# Refining a minibinder against a clostridial DUF6673 protein

The binder covered a mostly helical surface of a DUF6673 family protein from Clostridia. Nonpolar side chains from two target helices formed much of this surface, bordered by aspartates on one side and a lysine-rich loop on another.

Target sequence: MIINLNGVELDFDMTNVDFYEKYMENADDLDVAMNTELTDTEKEDYRKVVELFRDRCVAMKGFLDKLFGEGTGETVCGVKDDVEVCLDVYVAMCEGVAHDAQRLKKKFPGMNRAQRRAEKSK

Starting binder: SRGRGRQVRLVEAILQVDSPDPEVRAETRAEVDELWEEVKDDDSEVGRLIRRIANELRAELDEIERQ

Computed backbone of the complex, before any changes:
């Protein structure tokens, strides 16, 4: 499905097994960066706050680069490390992917994590 | 699933909710309940998105179990 991220149209082709694997393999690091909360003590340390904000921006841009090619993250999120922009991109992506997964479940009922993991045992 | 991020878990739950295997549906319900607990007080756009979808998945599971 085409998802528009900050005016850039990207094909999140979740029916392509290679793309689905790339998404699922890389989404956890992004989720950690976007959803990590600092403790009250850590919030008092501006270095921890700056590190978290930078990690979020690097993670969002790096995720897009890994899925769509080098430079995609800067095209979508801009050259600056703007944490608000990167968070807005993340939210838009999450909503679009969830919408596409709901569309696809009726077509591919055997395409689940447990089944995929068993088939991918190395 | 504890080592995985919320978005991966949500996508898998969506894809598995109508599984013909009742064990898979039970595991999916447990995952949806866990996702709900993590975001029940989260007023961000992502938190609201997850809660909305969790409710839809719970409703779908309830309908399937009525059959």
């Amino acid at each position: 499905m085409i998802i528009n991220l900050n005016g850039v149209e990207l094909d999140f082709d979740m029916t392509n097994v290679d793309f689905y694997e790339k998404y699922m393999e890389n989404a956890d690091d992004l989720d950690v960066a976007m959803n990590t909360e600092l403790t009250d003590t850590e919030k008092e340390d501006y270095r921890k706050v700056v590190e978290l904000f930078r990690d979020r921006c690097v993670a969002m841009k790096g995720f897009l680069d890994k899925l769509f090619g080098e430079g995609t993250g800067e095209t979508v999120c801009g050259v600056k490390d703007d944490v608000e922009v990167c968070l807005d991109v993340y939210v838009a992506m999450c909503e679009g992917v969830a919408h596409d997964a709901q569309r696809l479940k009726k077509k591919f009922p055997g395409m689940n994590r447990a089944q995929r993991r068993a088939e991918k045992s190395k | 699933s504890r080592g995985r991020g919320r978005q991966v878990r949500l996508v898998e739950a969506i894809l598995q909710v109508d599984s013909p295997d009742p064990e898979v549906r039970a595991e999916t319900r447990a995952e949806v309940d866990e996702l709900w607990e993590e975001v029940k007080d989260d007023d961000s756009e992502v938190g609201r998105l997850i809660r909305r979808i969790a409710n839809e998945l719970r409703a779908e599971l309830d309908e399937i179990e009525r059959q």

Every structure and every effect on binding described here was predicted by computer, not measured.

The binder's first helix placed V8 and V11 against target M24, I14 against target A98, A101 and Q102, and L15 against target Y20. Its third helix brought V46 and L49 onto target Y90, V91, C94 and E95. Each design was made from, and compared with, the best one so far, called the reference. Residues belong to the binder unless labelled as the target's.

## 1. G5Y/E12D

The backbone of loop residue G5 hydrogen-bonded to target D28, while E12 in helix 1 grazed target M24. Relative to the reference, G5Y/E12D was predicted to bind far worse. No reliable pose emerged. Tyrosine may have been too bulky for a site so close to the target, although E12D could also have contributed.

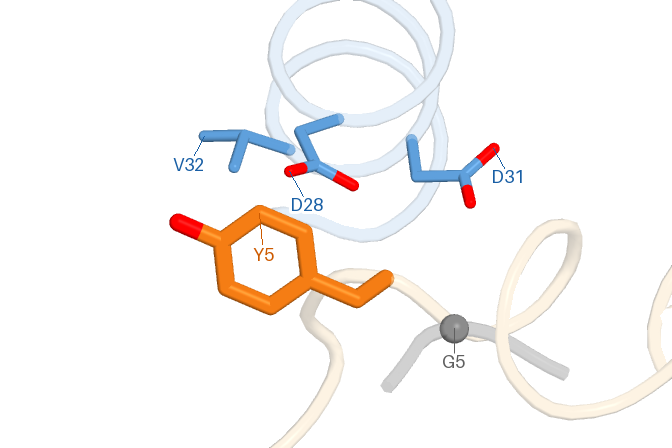
G5Y near target D28, D31 and V32, with the old side chain gray, the new one orange and target residues blue. Here and below, any dashes link polar atoms that lie close in one sampled model; a bond that most other predictions lack is treated as absent in the text.

## 2. V8S

V8, in helix 1, rested against target M24. V8S was computed to be roughly neutral for binding and was not kept. Serine formed a hydrogen bond to target D28, which may have offset the lost nonpolar packing.

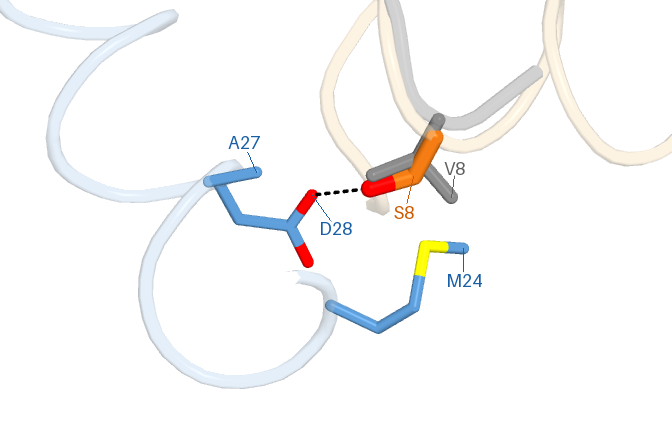
V8S beside target M24, A27 and D28.

## 3. I53V

I53, in helix 3, only brushed target Q102. The prediction flagged I53V as making little difference to affinity, so the reference stood. Valine brushed target A98 instead, and D42 came near the similarly charged target E37. Such a marginal contact probably had little to lose from one fewer carbon.

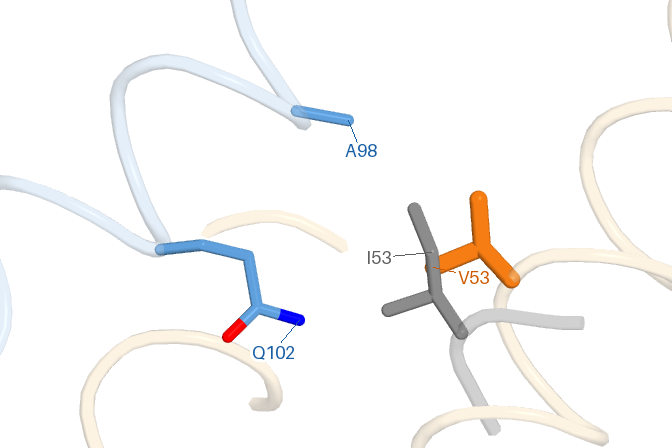
I53V beside target A98 and Q102.

## 4. L49P/R52K/E60K

Along helix 3, L49 lay against target C94 and E95, R52 grazed target E95, and E60 formed a salt bridge with target K105. The L49P/R52K/E60K substitutions were predicted to reduce affinity sharply. The binder could not be placed with confidence. Proline disrupts helices, and a lysine at position 60 could repel target K105, so either might explain the loss.

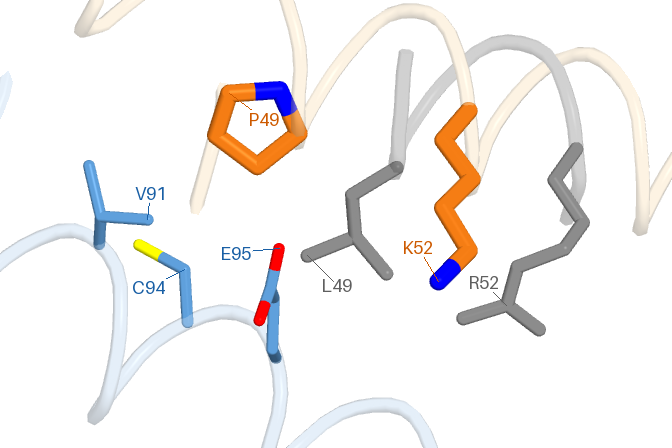
L49P and R52K with target V91, C94 and E95.

## 5. R4L/I14V/L49E

Loop residue R4 lightly touched target D28, I14 sat against target A98, A101 and Q102, and L49 covered target C94 and E95. Under R4L/I14V/L49E, modelled affinity moved steeply downward. With no dependable pose, the cause was uncertain, but a glutamate at position 49 would have put negative charge next to target E95.

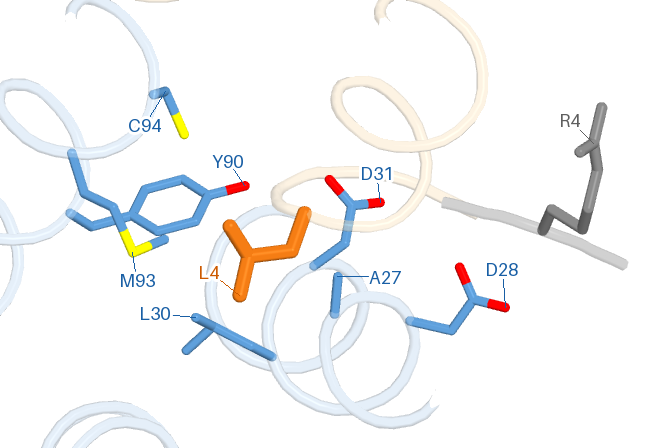
R4L, laid onto the earlier design's pose, near target D28, D31 and Y90.

## 6. E12A/L15A/V17M

In helix 1, E12 skimmed target M24, L15 contacted target Y20, A101 and K105, and V17 leaned on that same lysine. Compared with the reference, E12A/L15A/V17M was expected to bind much more weakly. The pose was unresolved. Trimming L15 to alanine plausibly removed useful packing, though that substitution was not tested alone.

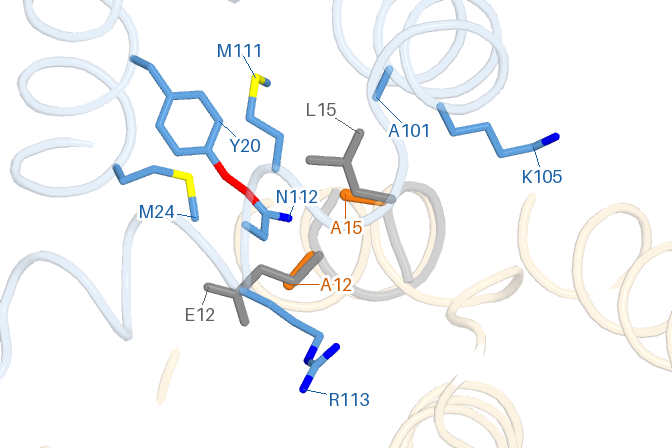
L15A and E12A with target Y20, M24, A101 and K105.

## 7. E45M

E45, in helix 3, lay against target V91. E45M was predicted to be unfavorable for binding. Methionine touched the same valine, so the contacts did not explain the loss. A nonpolar neighbor was no guarantee that a more hydrophobic side chain would help.

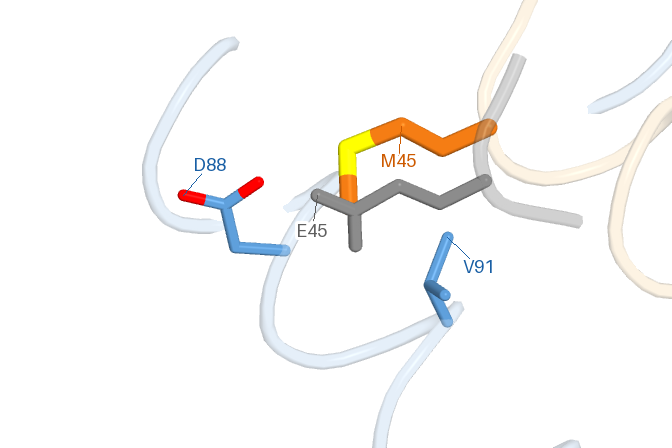
E45M beside target D88 and V91.

## 8. R4H

R4, in the loop before helix 1, made only glancing contact with target D28. R4H was flagged as a predicted affinity gain and became the reference. Histidine both packed against target D28 and hydrogen-bonded to it, while D42 approached the like charge of target E37. The compact ring probably held a hydrogen-bond donor in place better than the long, flexible arginine had.

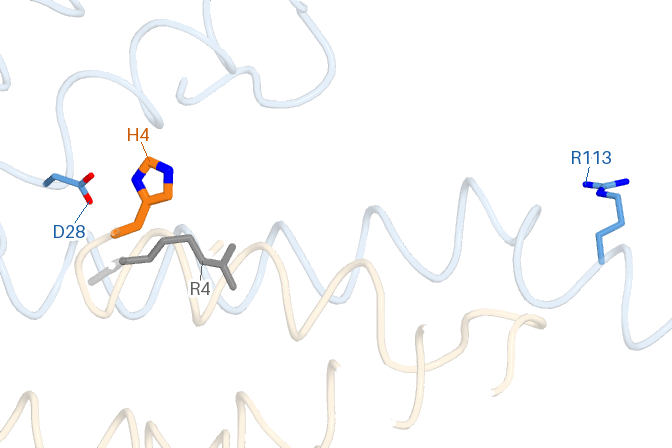
R4H with target D28 and R113.

## 9. Q7M

Q7, early in helix 1, rested on target C94. The Q7M substitution enhanced computed affinity for the target and joined R4H in the reference. Methionine kept the contact, L15 gained one with target L104, and R6 lost its hydrogen bond and packing with target N35. A nonpolar thioether likely suited the cysteine's surroundings better than a polar amide.

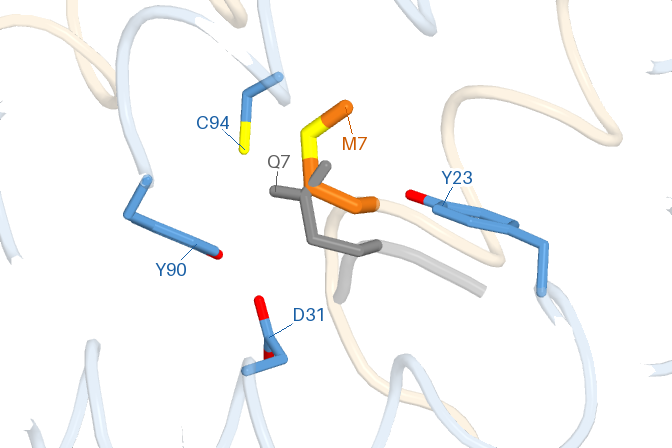
Q7M among target Y23, D31, Y90 and C94.

## 10. Q16N

In the reference, Q16 of helix 1 just reached target R116. Under Q16N, predicted affinity hardly moved, and the reference was unchanged. The shorter asparagine had no lasting target contact, and E45 was no longer near the like charge of target D88. The glutamine had apparently contributed little.

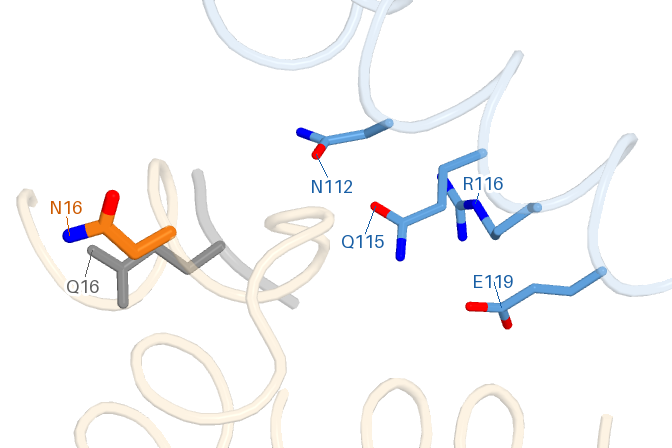
Q16N near target N112, Q115, R116 and E119.

## 11. E12I/I53R/E56K

E12 grazed target M24, while I53 and E56 in helix 3 each brushed target Q102. Relative to the reference, E12I/I53R/E56K was modelled as binding far worse. I12 met target E119, R53 lay on target A98, and K56 had no stable partner. A large, charged arginine may have fitted poorly over that alanine, but the three effects could not be separated.

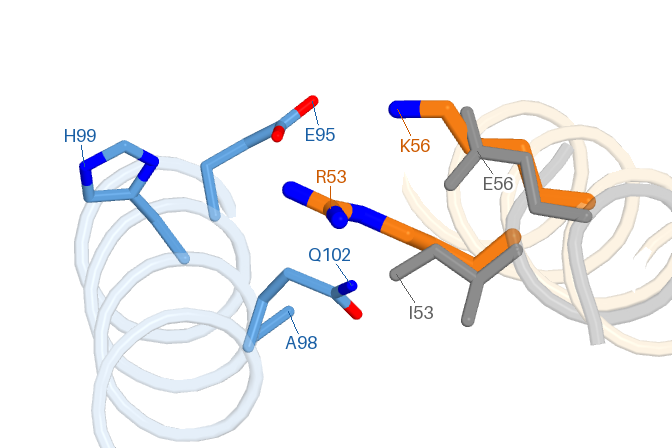
I53R and E56K with target E95, A98, H99 and Q102.

## 12. I14L/D21S/L49S

I14 contacted target A98, A101 and Q102, and L49 contacted target C94 and E95, whereas loop residue D21 had no consistent partner. I14L/D21S/L49S was computed to be strongly unfavorable for binding. No trustworthy pose was found. Reshaping one hydrophobic contact while making another small and polar may have loosened the hold on the target helix they shared.

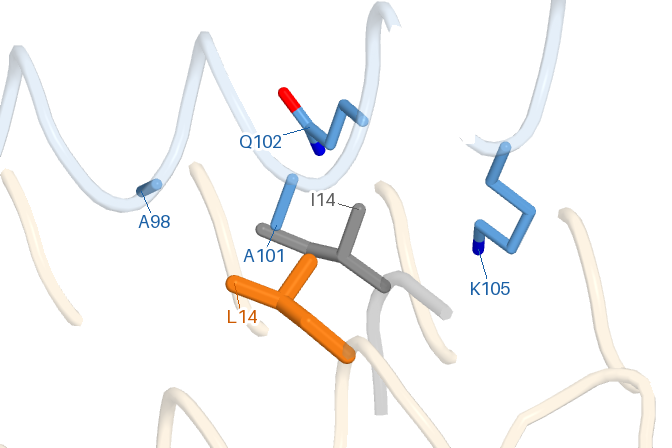
I14L beside target A98, A101, Q102 and K105.

## 13. V24F

V24, in helix 2, made no sustained contact with the target. The prediction flagged V24F as an affinity loss. Phenylalanine made none either, although R6 regained its hydrogen bond to target N35. These contacts left the result unexplained.

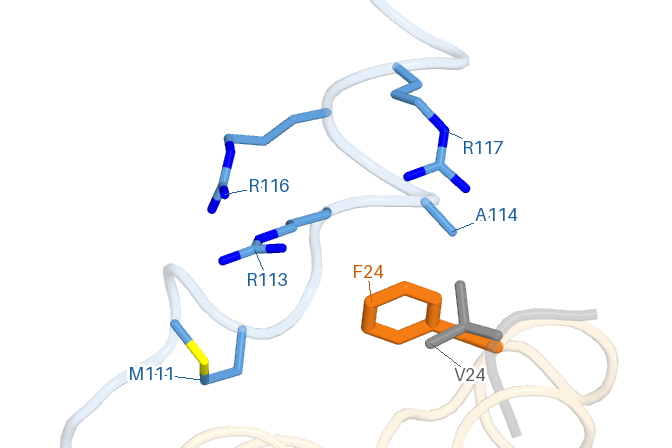
V24F with target M111, R113, R116 and R117.

## 14. Q16N/D18N/I53T

Q16 grazed target R116 and I53 grazed target Q102. D18, in the loop after helix 1, lay against target K105 and hydrogen-bonded to target N112. The Q16N/D18N/I53T substitutions enhanced predicted affinity, and all three entered the reference.

The pose shifted. N16 had no steady partner, N18 kept only the contact with target K105, and T53 still grazed target Q102. L49 gained packing on target A98, while E45 exchanged one acidic neighbor, target D88, for another, target E95. Since Q16N alone had been neutral, the benefit probably involved D18N, I53T or the combination, perhaps through better seating of the binder.

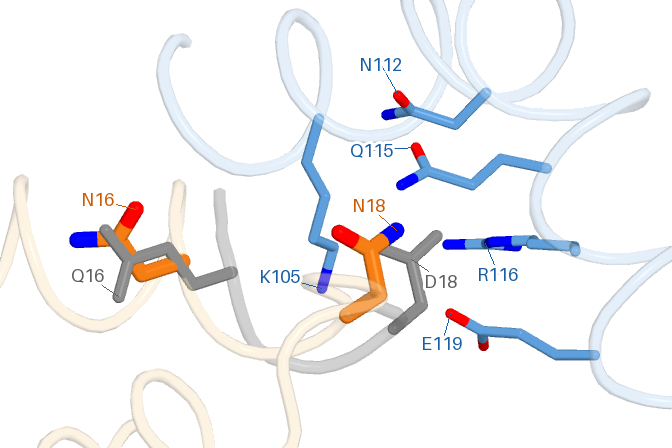
D18N and Q16N near target K105, N112 and R116.

## 15. G5S/R58L

G5 bonded to target D28 through its backbone, and R58 in helix 3 had no regular target contact. Under G5S/R58L, computed affinity moved downward. Serine kept the backbone bond and pressed against target D28 and D31, while L58 remained uninvolved. As the pose shifted, N18 reached target P109 and R6 lost its backbone hydrogen bond to target D31. The added side chain at position 5 may have crowded the aspartates.

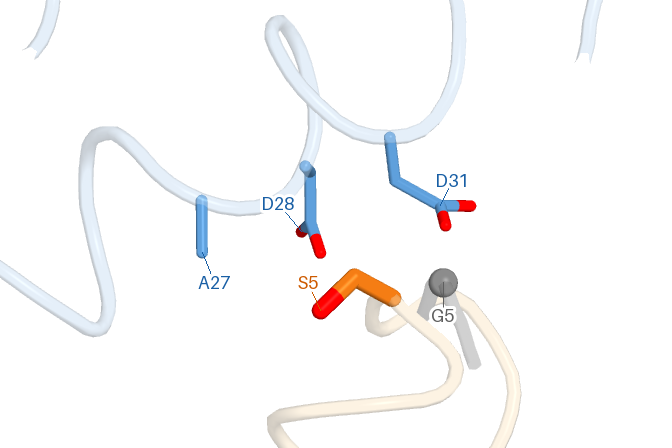
G5S beside target A27, D28 and D31.

## 16. G5S

This design changed only G5, the backbone partner of target D28. Relative to the reference, G5S was predicted to bind worse, so R58L was not needed for a loss. Serine added a hydrogen bond to target D28 and packing against target D28 and D31, but I14 lost contact with target A98. Making room for a side chain here seemed to cost more than the new contacts returned.

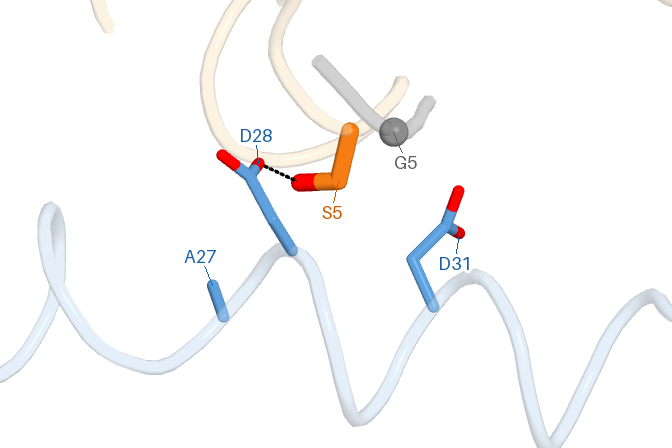
G5S with target A27, D28 and D31.

## 17. G5S/N55P/R66A

G5 held its backbone bond to target D28, while N55 and R66 in helix 3 had no stable target contacts. G5S/N55P/R66A was predicted to be highly unfavorable for binding. S5 hydrogen-bonded to target D28 and D31, and neither P55 nor A66 engaged the target. R6 lost its backbone bond to target D31, and L15 left target Y20. Proline may have distorted helix 3, compounding the cost of G5S.

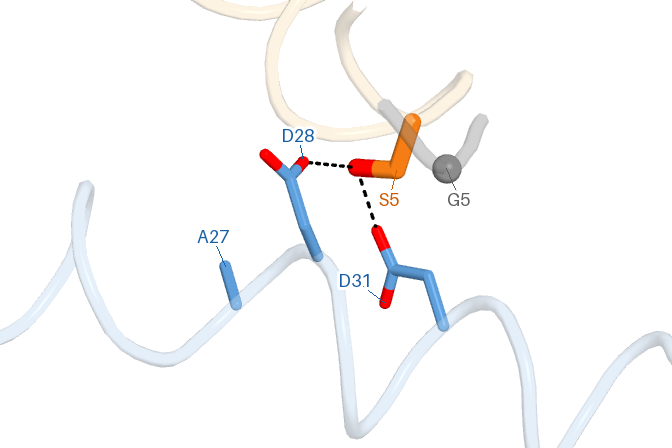
G5S near target A27, D28 and D31.

## 18. L15V/P20E

L15 nestled against target Y20, A101 and L104, while loop residue P20 had no persistent partner. L15V/P20E was flagged as a computed affinity gain and became the reference. In a shifted pose, V15 retained target L104 and formed a backbone-to-backbone hydrogen bond with target K106, while V11 picked up target Y20. E20 formed a salt bridge with target R116. The charge pair, a closer approach allowed by valine, or both could have been responsible.

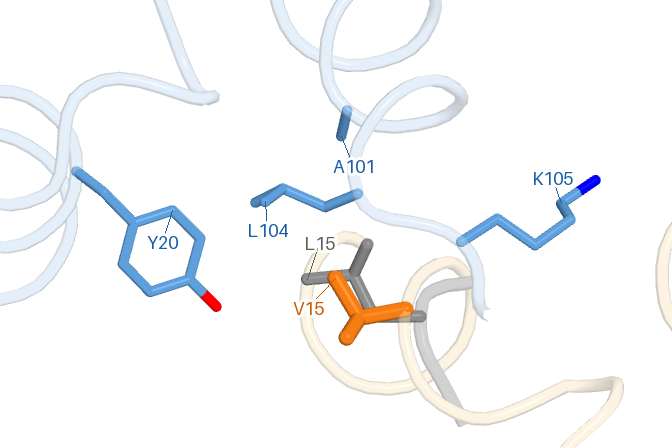
L15V among target Y20, A101, L104 and K105.

## 19. I14M/E20R

I14 sat against target A98, A101 and Q102, and E20 paired with target R116. The I14M/E20R substitutions reduced modelled affinity and were not kept. The pose moved, with M14 exchanging target A98 for target K105 and R20 merely brushing target P109. V15 reached target Y20, N18 bonded to the backbone of target K105, and E27 took over the salt bridge to target R116, but R6 lost its backbone bond to target D31. The new contacts apparently did not repay those lost, and either substitution could have been the cause.

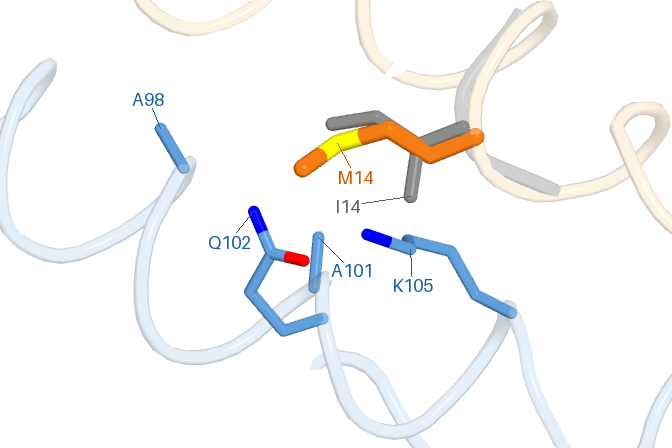
I14M, with the old binder laid onto the new pose, beside target A98, A101, Q102 and K105.

## The final design and what the target favored

Design 18 was the best overall. It carried R4H/Q7M/L15V/Q16N/D18N/P20E/I53T, had a confidently modelled interface, and was predicted to bind far better than the starting binder.

Final binder: SRGHGRMVRLVEAIVNVNSEDPEVRAETRAEVDELWEEVKDDDSEVGRLIRRTANELRAELDEIERQ

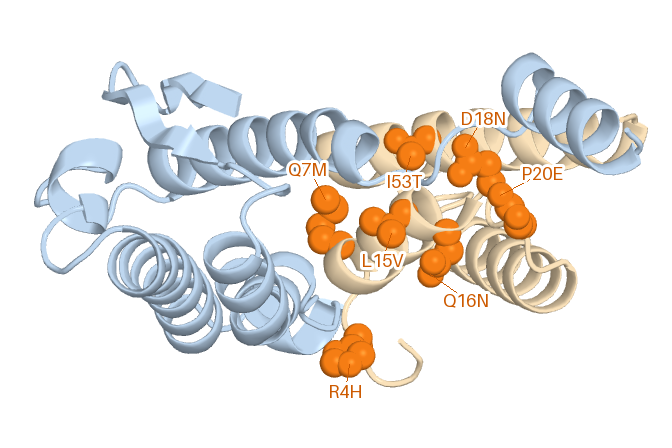
The whole final complex, with the target pale blue, the binder pale orange and side chains that differ from the start as orange spheres.

The predictions favored a nonpolar center. M7 lay on target C94, V11 on target M14, Y20 and M24, I14 on target A98, A101 and Q102, and V15 on target L104. From helix 3, V46 and L49 covered the face running from target Y90 to A98. Polar contacts bordered this center: H4 and the backbones of G5 and R6 engaged target D28 and D31, V15 and N18 bonded to the backbone of target K106, and the acidic E20 and E60 paired with target R116 and K105, respectively.

The clearest preferences, each shown by a single substitution, were for histidine at position 4, glycine at 5 and methionine at 7. Positions 8, 16 and 53 tolerated smaller side chains, while V15, N18, E20 and T53 were supported only in combinations.

The predictions disfavored serine at position 5, phenylalanine at 24 and methionine at 45. Designs that replaced I14 or L49, put proline in helix 3, or reversed the charge of E20, E56 or E60 also lost predicted affinity, though always alongside other substitutions. Overall, they favored intact helices with well-fitted hydrophobic side chains, an uncrowded approach to the target's aspartates, and acidic partners for the basic residues at the edge of the site.